Q: The target is a DUF4440 domain-containing protein from Hymenobacter: MQQQDMAKATACMSKNVRFLVNGEPVMSGRDSVTTYWLKRSFSNTSNLKPTPLQMNSDATMGYGTGYYTYDIKPMANLPKGATGRGSYMIASRKEGAIWQFAYIHLAEDPIKPNK

The starting binder is a nanobody: EVQVVESGGGLVQPGGSLRLSCAASGFSLSEDYVSIGWYRQAPGNQHERVAIIDFEDDTFYPDSVKGRFTISRDNAKNTGYLQMNSLKSEDTAVYYCATTKQRTLFPPREYWGQGTQVTVSS

Predicted structure:
């Protein structure tokens, strides 16, 4: 089930996607984002809940903004896990009949350890 | 150079007490998002977490030490502490201090000491 969800997330990205998250080097390409971000996120988090704020598009390009929250699984330094949150800006491009993410920018807020 | 160094280990009889110190250098424990953890390893075992004080100063202990061990930190002295009371032979291990700075989901910055031996024996 989680492997199917990661495959769906991977398929939504352009092969040439650019992925930015605060404090990290730019990840260029679907394989880079999968290796350095998606695998870690799917292994360590759950319950991703986006809250869209604005979306706009024309026939071939679009963007969406919003907020998100997620849960972080327990780990050595976070014995009861934590919650994470941030905001996103995602630009999409239509390739043939399907829309794919072309640019992803996340602004991650500080995590909040669970009590 | 960033370092953490444990001290205060030694030989103690069952029922005794020891206080371990974790002195940090090259960074400040008063920085935001810094947690301190104490871990122990007996021969043939993996590290066992025995105490955490997170960056919001909440503490966590496994049942094996709860009520006997107390973690604390003195940011002005740049030092964390583990007070170990009512020691048992099964507490014999090398004790490690680790500091973790983790602001976001991305990989934390983590520094480990070299360890200090605690031996509880008659």
């Amino acid at each position: 089930m989680q492997q199917q969800d990661m495959a769906k997330a991977t398929a939504c990205m352009s092969k040439n996607v650019r992925f930015l998250v605060n404090g990290e080097p730019v990840m260029s390409g679907r394989d880079s984002v999968t290796t350095y971000w998606l695998k870690r996120s799917f292994s360590n988090t759950s319950n991703l809940k986006p809250t869209p704020l604005q979306m706009n598009s024309d026939a071939t390009m679009g963007y969406g903004t919003g907020y998100y929250t997620y849960d972080i699984k327990p780990m050595a330094n976070l014995p009861k896990g934590a919650t994470g949150r941030g905001s996103y800006m995602i630009a999409s491009r239509k390739e043939g009949a399907i829309w794919q993410f072309a640019y992803i920018h996340l602004a991650e807020d500080p995590i909040k350890p669970n009590k | 150079e960033v370092q953490v160094v444990e001290s205060g280990g030694g030989l103690v009889q069952p029922g005794g007490s020891l206080r371990l110190s974790c002195a940090a250098s090259g960074f400040s424990l008063s920085e935001d998002y810094v947690s301190i953890g104490w871990y122990r390893q007996a021969p043939g075992n993996q590290h066992e977490r025995v105490a955490i004080i997170d960056f919001e100063d909440d503490t966590f202990y496994p049942d094996s030490v709860k009520g006997r061990f107390t973690i604390s930190r003195d940011n002005a002295k740049n030092t964390g502490y583990l007070q170990m009371n009512s020691l048992k032979s099964e507490d014999t291990a090398v004790y490690y201090c680790a500091t973790t700075k983790q602001r976001t989901l991305f990989p934390p910055r983590e520094y480990w000491g070299q360890g200090t031996q605690v031996t509880v024996s008659s």

Where do they meet?

A: The binder's CDR3 loop lies against target W37, R40, Y70 and I72. Both CDR2 and CDR3 reach two target loop segments, M75 to K80 and E108 to K115. Numbering is sequential along each chain, with no antibody scheme. All structures and binding effects here are computed, not measured.

Q: Binder P107, in CDR3, rests against target R40. What's P107N likely to do to binding?

A: Likely enhance it. The asparagine hydrogen-bonds to target E24, supplying a donor that proline lacks, which may explain the gain. This design becomes the baseline for further changes.

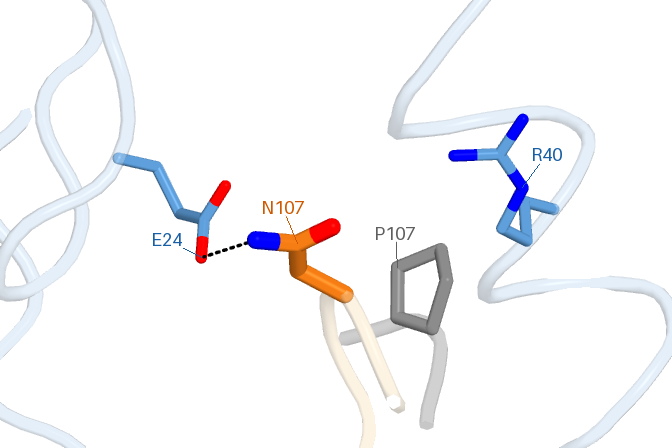
P107N near target E24 and R40, with the old side chain gray, the new one orange and target residues blue. The close-ups each come from a single predicted structure, whose polar contacts are dashed; the text follows the consensus of the predictions, so the two can differ.

Q: Binder R103, in CDR3, touches target P110 and hydrogen-bonds to the backbones of E108 and I111. Is R103W tolerated without loss of affinity?

A: No, predicted affinity falls sharply. No reliable bound structure emerges, so a poor fit for the broad double ring is only a guess.

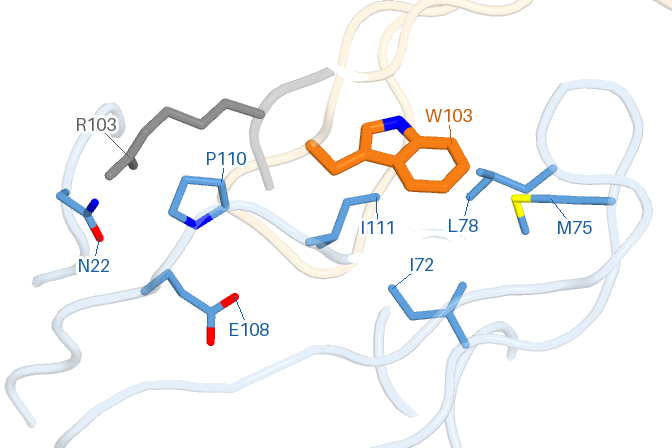
R103W with target E108, P110 and I111.

Q: Also in CDR3, T100 touches target N77. Is T100Y+R103I, which again replaces the arginine beside target P110, a gain or a loss?

A: Seemingly a large loss. The binder's predicted placement is uncertain, and neither change can be blamed individually.

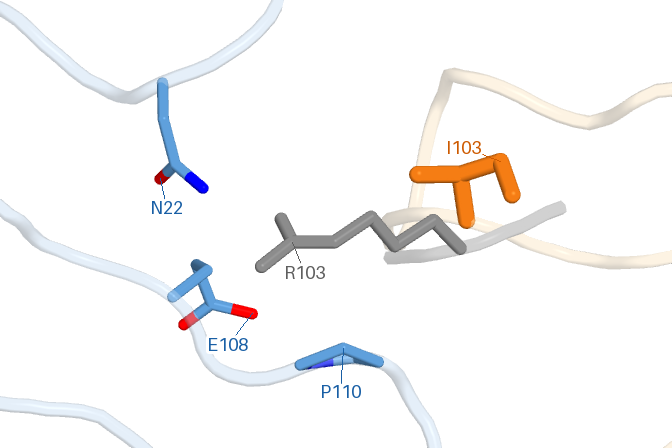
R103I near target N22, E108 and P110.

Q: Binder F55, in CDR2, contacts target I111 and P113, while F106, in CDR3, meets target V21, W37 and E108. Is F55W+F106N worth synthesizing for tighter binding?

A: No, it is predicted to bind far worse. Binder W55 keeps the same partners, and N106 touches target E24 and W37. Losing an aromatic ring from a partly hydrophobic patch could be costly, though F55W may contribute too.

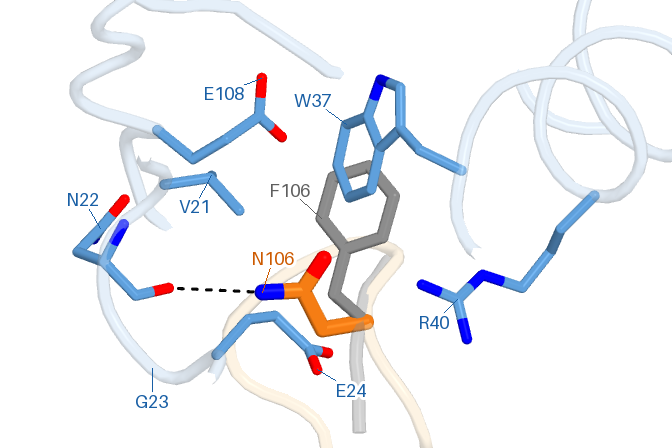
F106N among target V21, E24, W37 and E108.

Q: Binder F60, in CDR2, lies against target P79 and K80. Does F60Y outperform the baseline?

A: No, predicted binding is on par. Tyrosine keeps both contacts and adds a hydrogen bond to the backbone of target N114, perhaps merely replacing one with water. The baseline keeps F60.

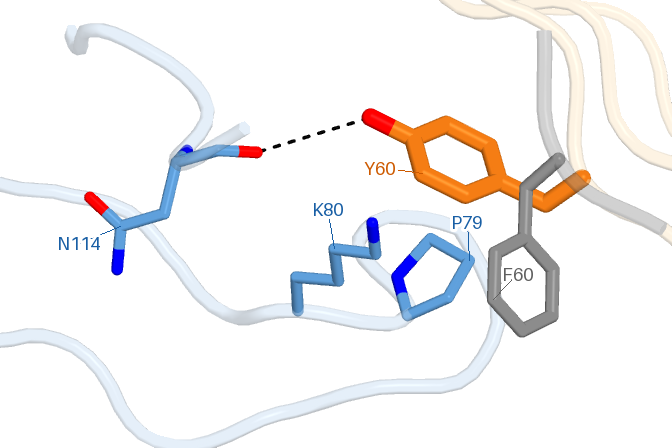
F60Y beside target P79, K80 and N114.

Q: Back at binder R103, with its contacts to target E108, P110 and I111, what's R103S likely to do?

A: Likely diminish binding. The backbone-to-backbone bond with target I111 survives in the model, but the E108 and P110 contacts go, presumably because serine is too short.

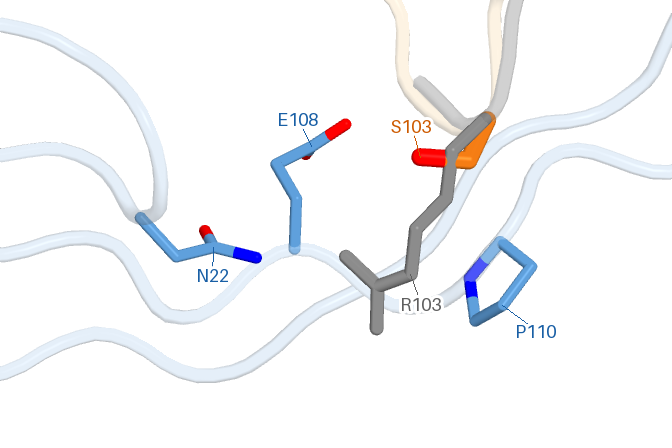
R103S with target N22, E108 and P110.

Q: Binder E56, in CDR2, forms a salt bridge with target K112 and touches P113. Is E56F tolerated?

A: No, much of the predicted affinity is lost. The new contacts are uncertain, but phenylalanine cannot form a salt bridge, which suggests the charge pairing matters.

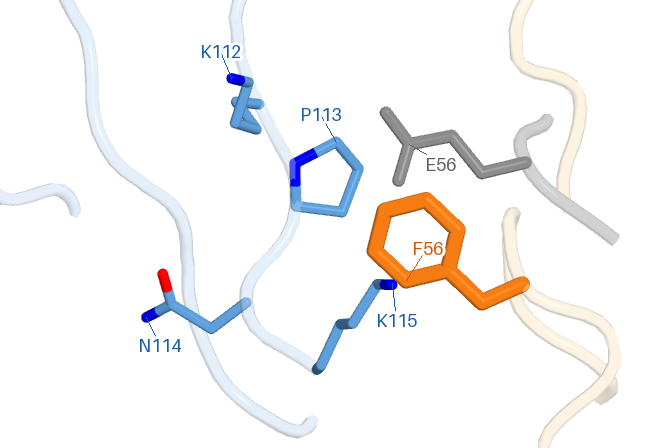
E56F near target K112, P113 and K115.

Q: Binder L105, in CDR3, touches target I72. Is L105D a gain or a loss for binding?

A: A heavy predicted loss, with no dependable bound arrangement. Placing a charge against a hydrophobic surface probably costs too much, since aspartate must shed its surrounding water.

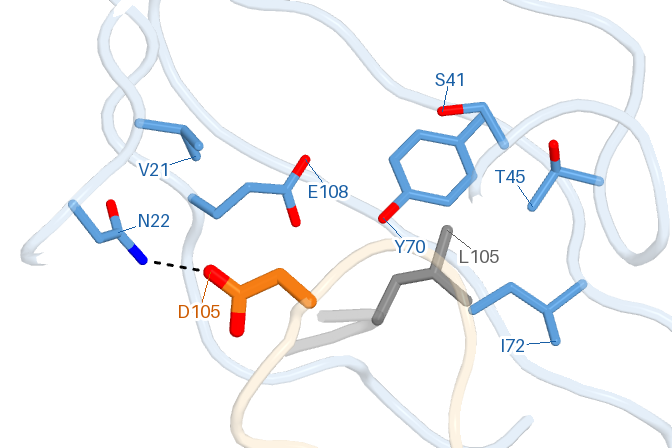
L105D among target T45, Y70, I72 and E108.

Q: Binder D58, in CDR2, makes a salt bridge with target K115, and T104, in CDR3, touches target E108. Is D58T+T104N worth making?

A: No, expect much weaker binding. Removing the charge is one possible cause, but the complex cannot be modelled reliably and neither change is isolated.

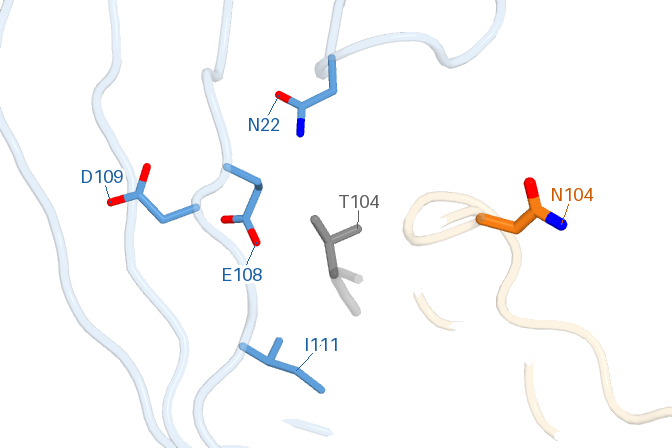
T104N, overlaid on the baseline's pose, near target E108, D109 and I111.

Q: Does L105Y, replacing the binder leucine against target I72, beat the baseline?

A: No, they are predicted to be about level, so leucine stays. Tyrosine touches target T45, Y70 and I72 and hydrogen-bonds to N44, while binder F60 loses target K80. The contacts don't clearly explain why the wider reach brings no gain.

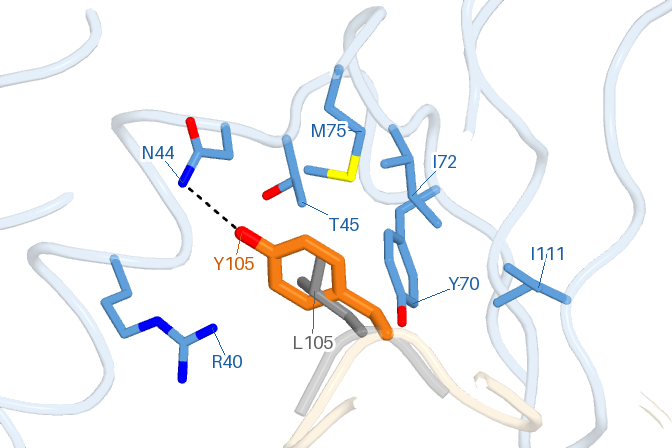
L105Y with target N44, T45, Y70 and I72.

Q: Binder I52, in CDR2, sits against target P79. What's the likely effect of I52V?

A: Stronger predicted binding, making this the new baseline. Valine touches target N77 as well as P79, and the binder backbone at S35 and G37 gains hydrogen bonds to N77, although binder R49, Q102 and R103 each lose a hydrogen bond. The smaller side chain may let the target loop settle closer.

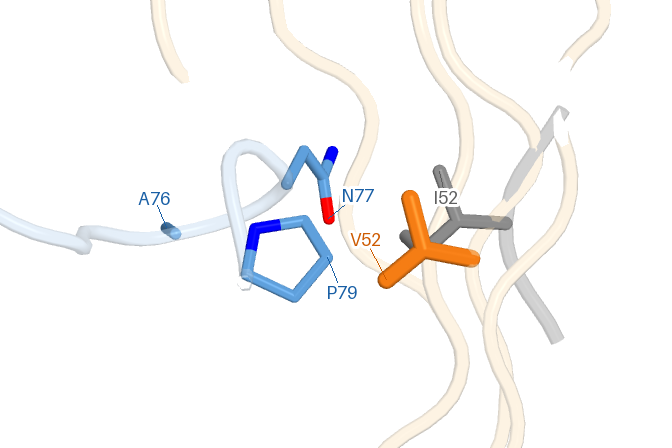
I52V beside target A76, N77 and P79.

Q: Binder F60 still touches target P79 and K80. Is F60Y tolerated on this baseline?

A: Yes, with predicted affinity about unchanged. Tyrosine now touches only target P79, and its hydroxyl again seems to offer little. The baseline retains phenylalanine.

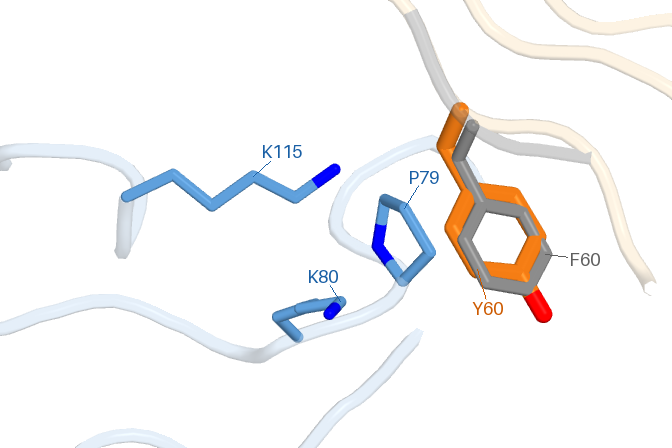
F60Y near target P79, K80 and K115.

Q: Is F55N, replacing the binder ring on target I111 and P113, a gain or a loss?

A: A large loss, by prediction. Asparagine only grazes target P113, and neighbouring binder E56 no longer nestles against target K112 and P113. The ring plausibly holds this part of CDR2 against the target.

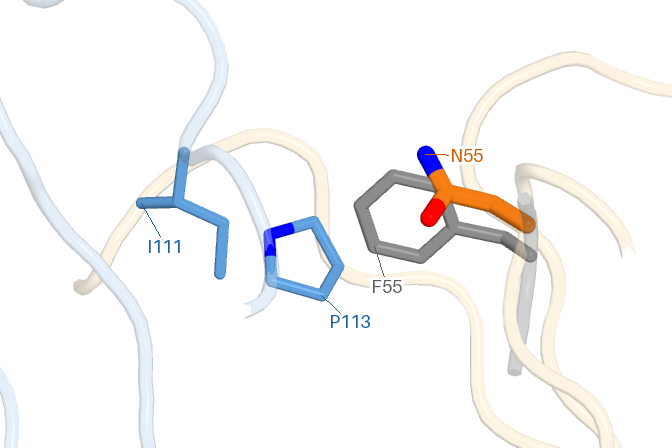
F55N with target I111 and P113.

Q: Binder S35, in CDR1, touches target N77 and bonds to it through the backbone. Is S35D worth synthesizing?

A: No, it is expected to bind far worse, and its placement is unresolved. There may be no room for a larger, charged group so close to target N77.

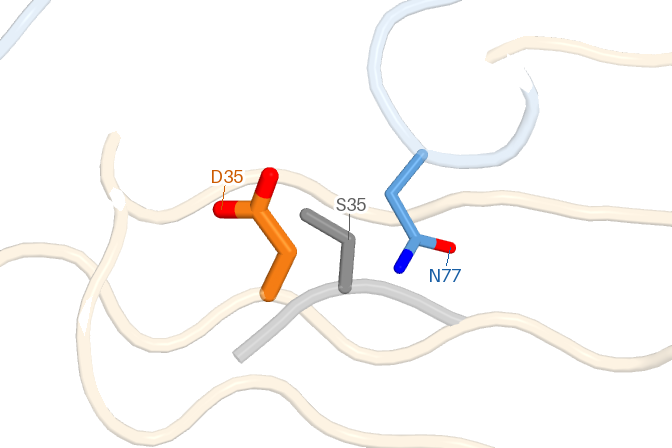
S35D beside target N77.

Q: Binder R103 now contacts target P110 and the I111 backbone, and binder L105 touches target R40, T45 and Y70. Does R103Y+L105W outperform the baseline?

A: Yes, it is predicted to, and both changes carry forward. Binder Y103 keeps the arginine's contacts and adds target D109. Binder W105 spreads across target W37, R40, S41, N44, T45, Y70 and I72, hydrogen-bonding to Y70. Binder F106 also gains a backbone bond to target R40, while a few contacts elsewhere lapse. Tryptophan may fill the space between helix and strand better, but the credit belongs to the pair.

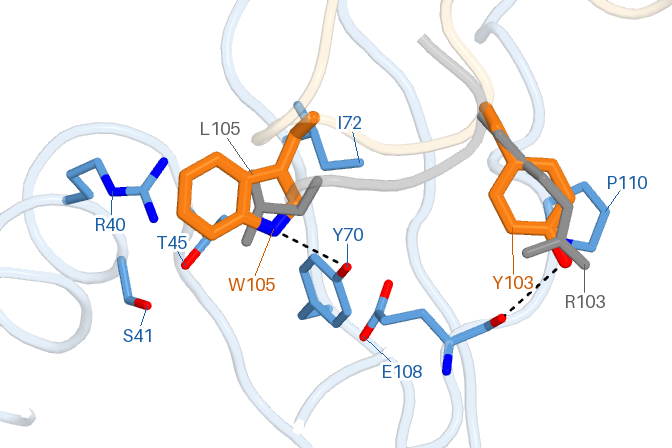
R103Y+L105W among target R40, T45, Y70, I72 and P110.

Q: With binder W105 spanning that helix and strand, what's W105N likely to do?

A: Likely diminish binding greatly. In the model, asparagine still touches target Y70 and I72 and makes hydrogen bonds with R40 and N44, but gives up W37, S41 and T45. Polar bonds apparently cannot replace the broad nonpolar surface.

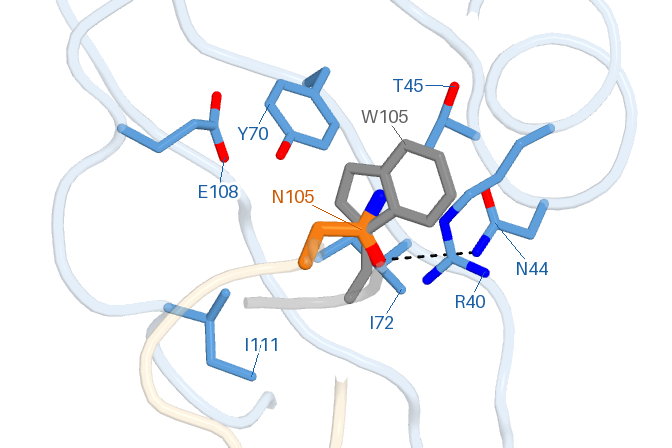
W105N near target R40, N44, Y70 and I72.

Q: Is F60E, replacing the binder ring against target P79 and K80, tolerated without loss of affinity?

A: No, predicted affinity drops. Glutamate keeps target P79 and forms a salt bridge with K80, but binder S35, G37 and Y39 lose contacts with target N77, even as binder R49 and Q102 regain hydrogen bonds to that loop. A ring may seat the loop better than a charge pair does.

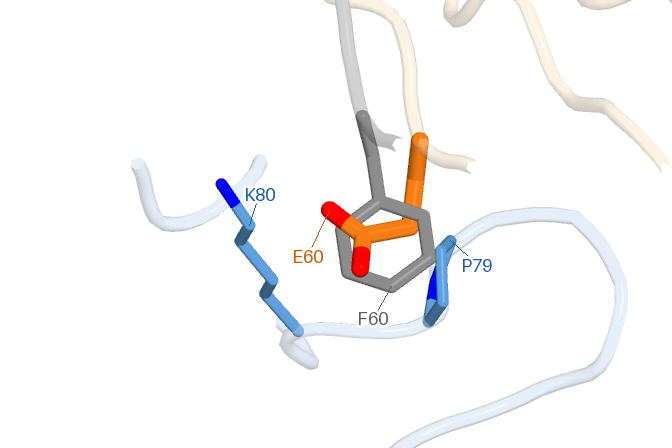
F60E beside target P79 and K80.

Q: Which design is best overall?

A: I52V+R103Y+L105W+P107N, which is predicted to bind far better than the start and has a confidently modelled interface. Its sequence is: EVQVVESGGGLVQPGGSLRLSCAASGFSLSEDYVSIGWYRQAPGNQHERVAVIDFEDDTFYPDSVKGRFTISRDNAKNTGYLQMNSLKSEDTAVYYCATTKQYTWFNPREYWGQGTQVTVSS

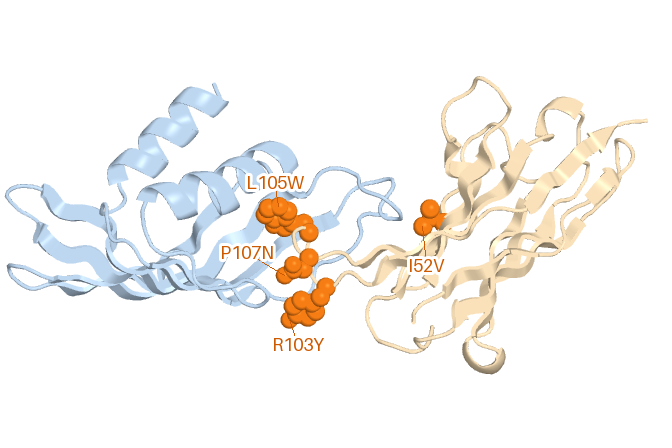
The final complex, with the target pale blue, the binder pale orange and side chains that differ from the start as orange spheres.

Q: What does this target want from a binder?

A: In CDR3, the predictions favor a large, mostly nonpolar side chain at 105 against target Y70 and I72, best as tryptophan together with tyrosine at 103 over target P110. They also favor asparagine at binder position 107, bonding to target E24.

In CDR2, they favor a compact valine at 52 by target N77, phenylalanine at 55 on target I111 and P113, glutamate at 56 facing target K112, and phenylalanine or tyrosine at 60 on target P79.

They disfavor aspartate at binder positions 35 and 105, asparagine at 55 and 105, serine or tryptophan at 103, phenylalanine at 56 and glutamate at 60. Keeping binder D58, T100, T104 and F106 is prudent, though that evidence comes only from paired changes. Above all, the predictions favor preserving well-fitted nonpolar contacts over trading them for a new hydrogen bond or salt bridge.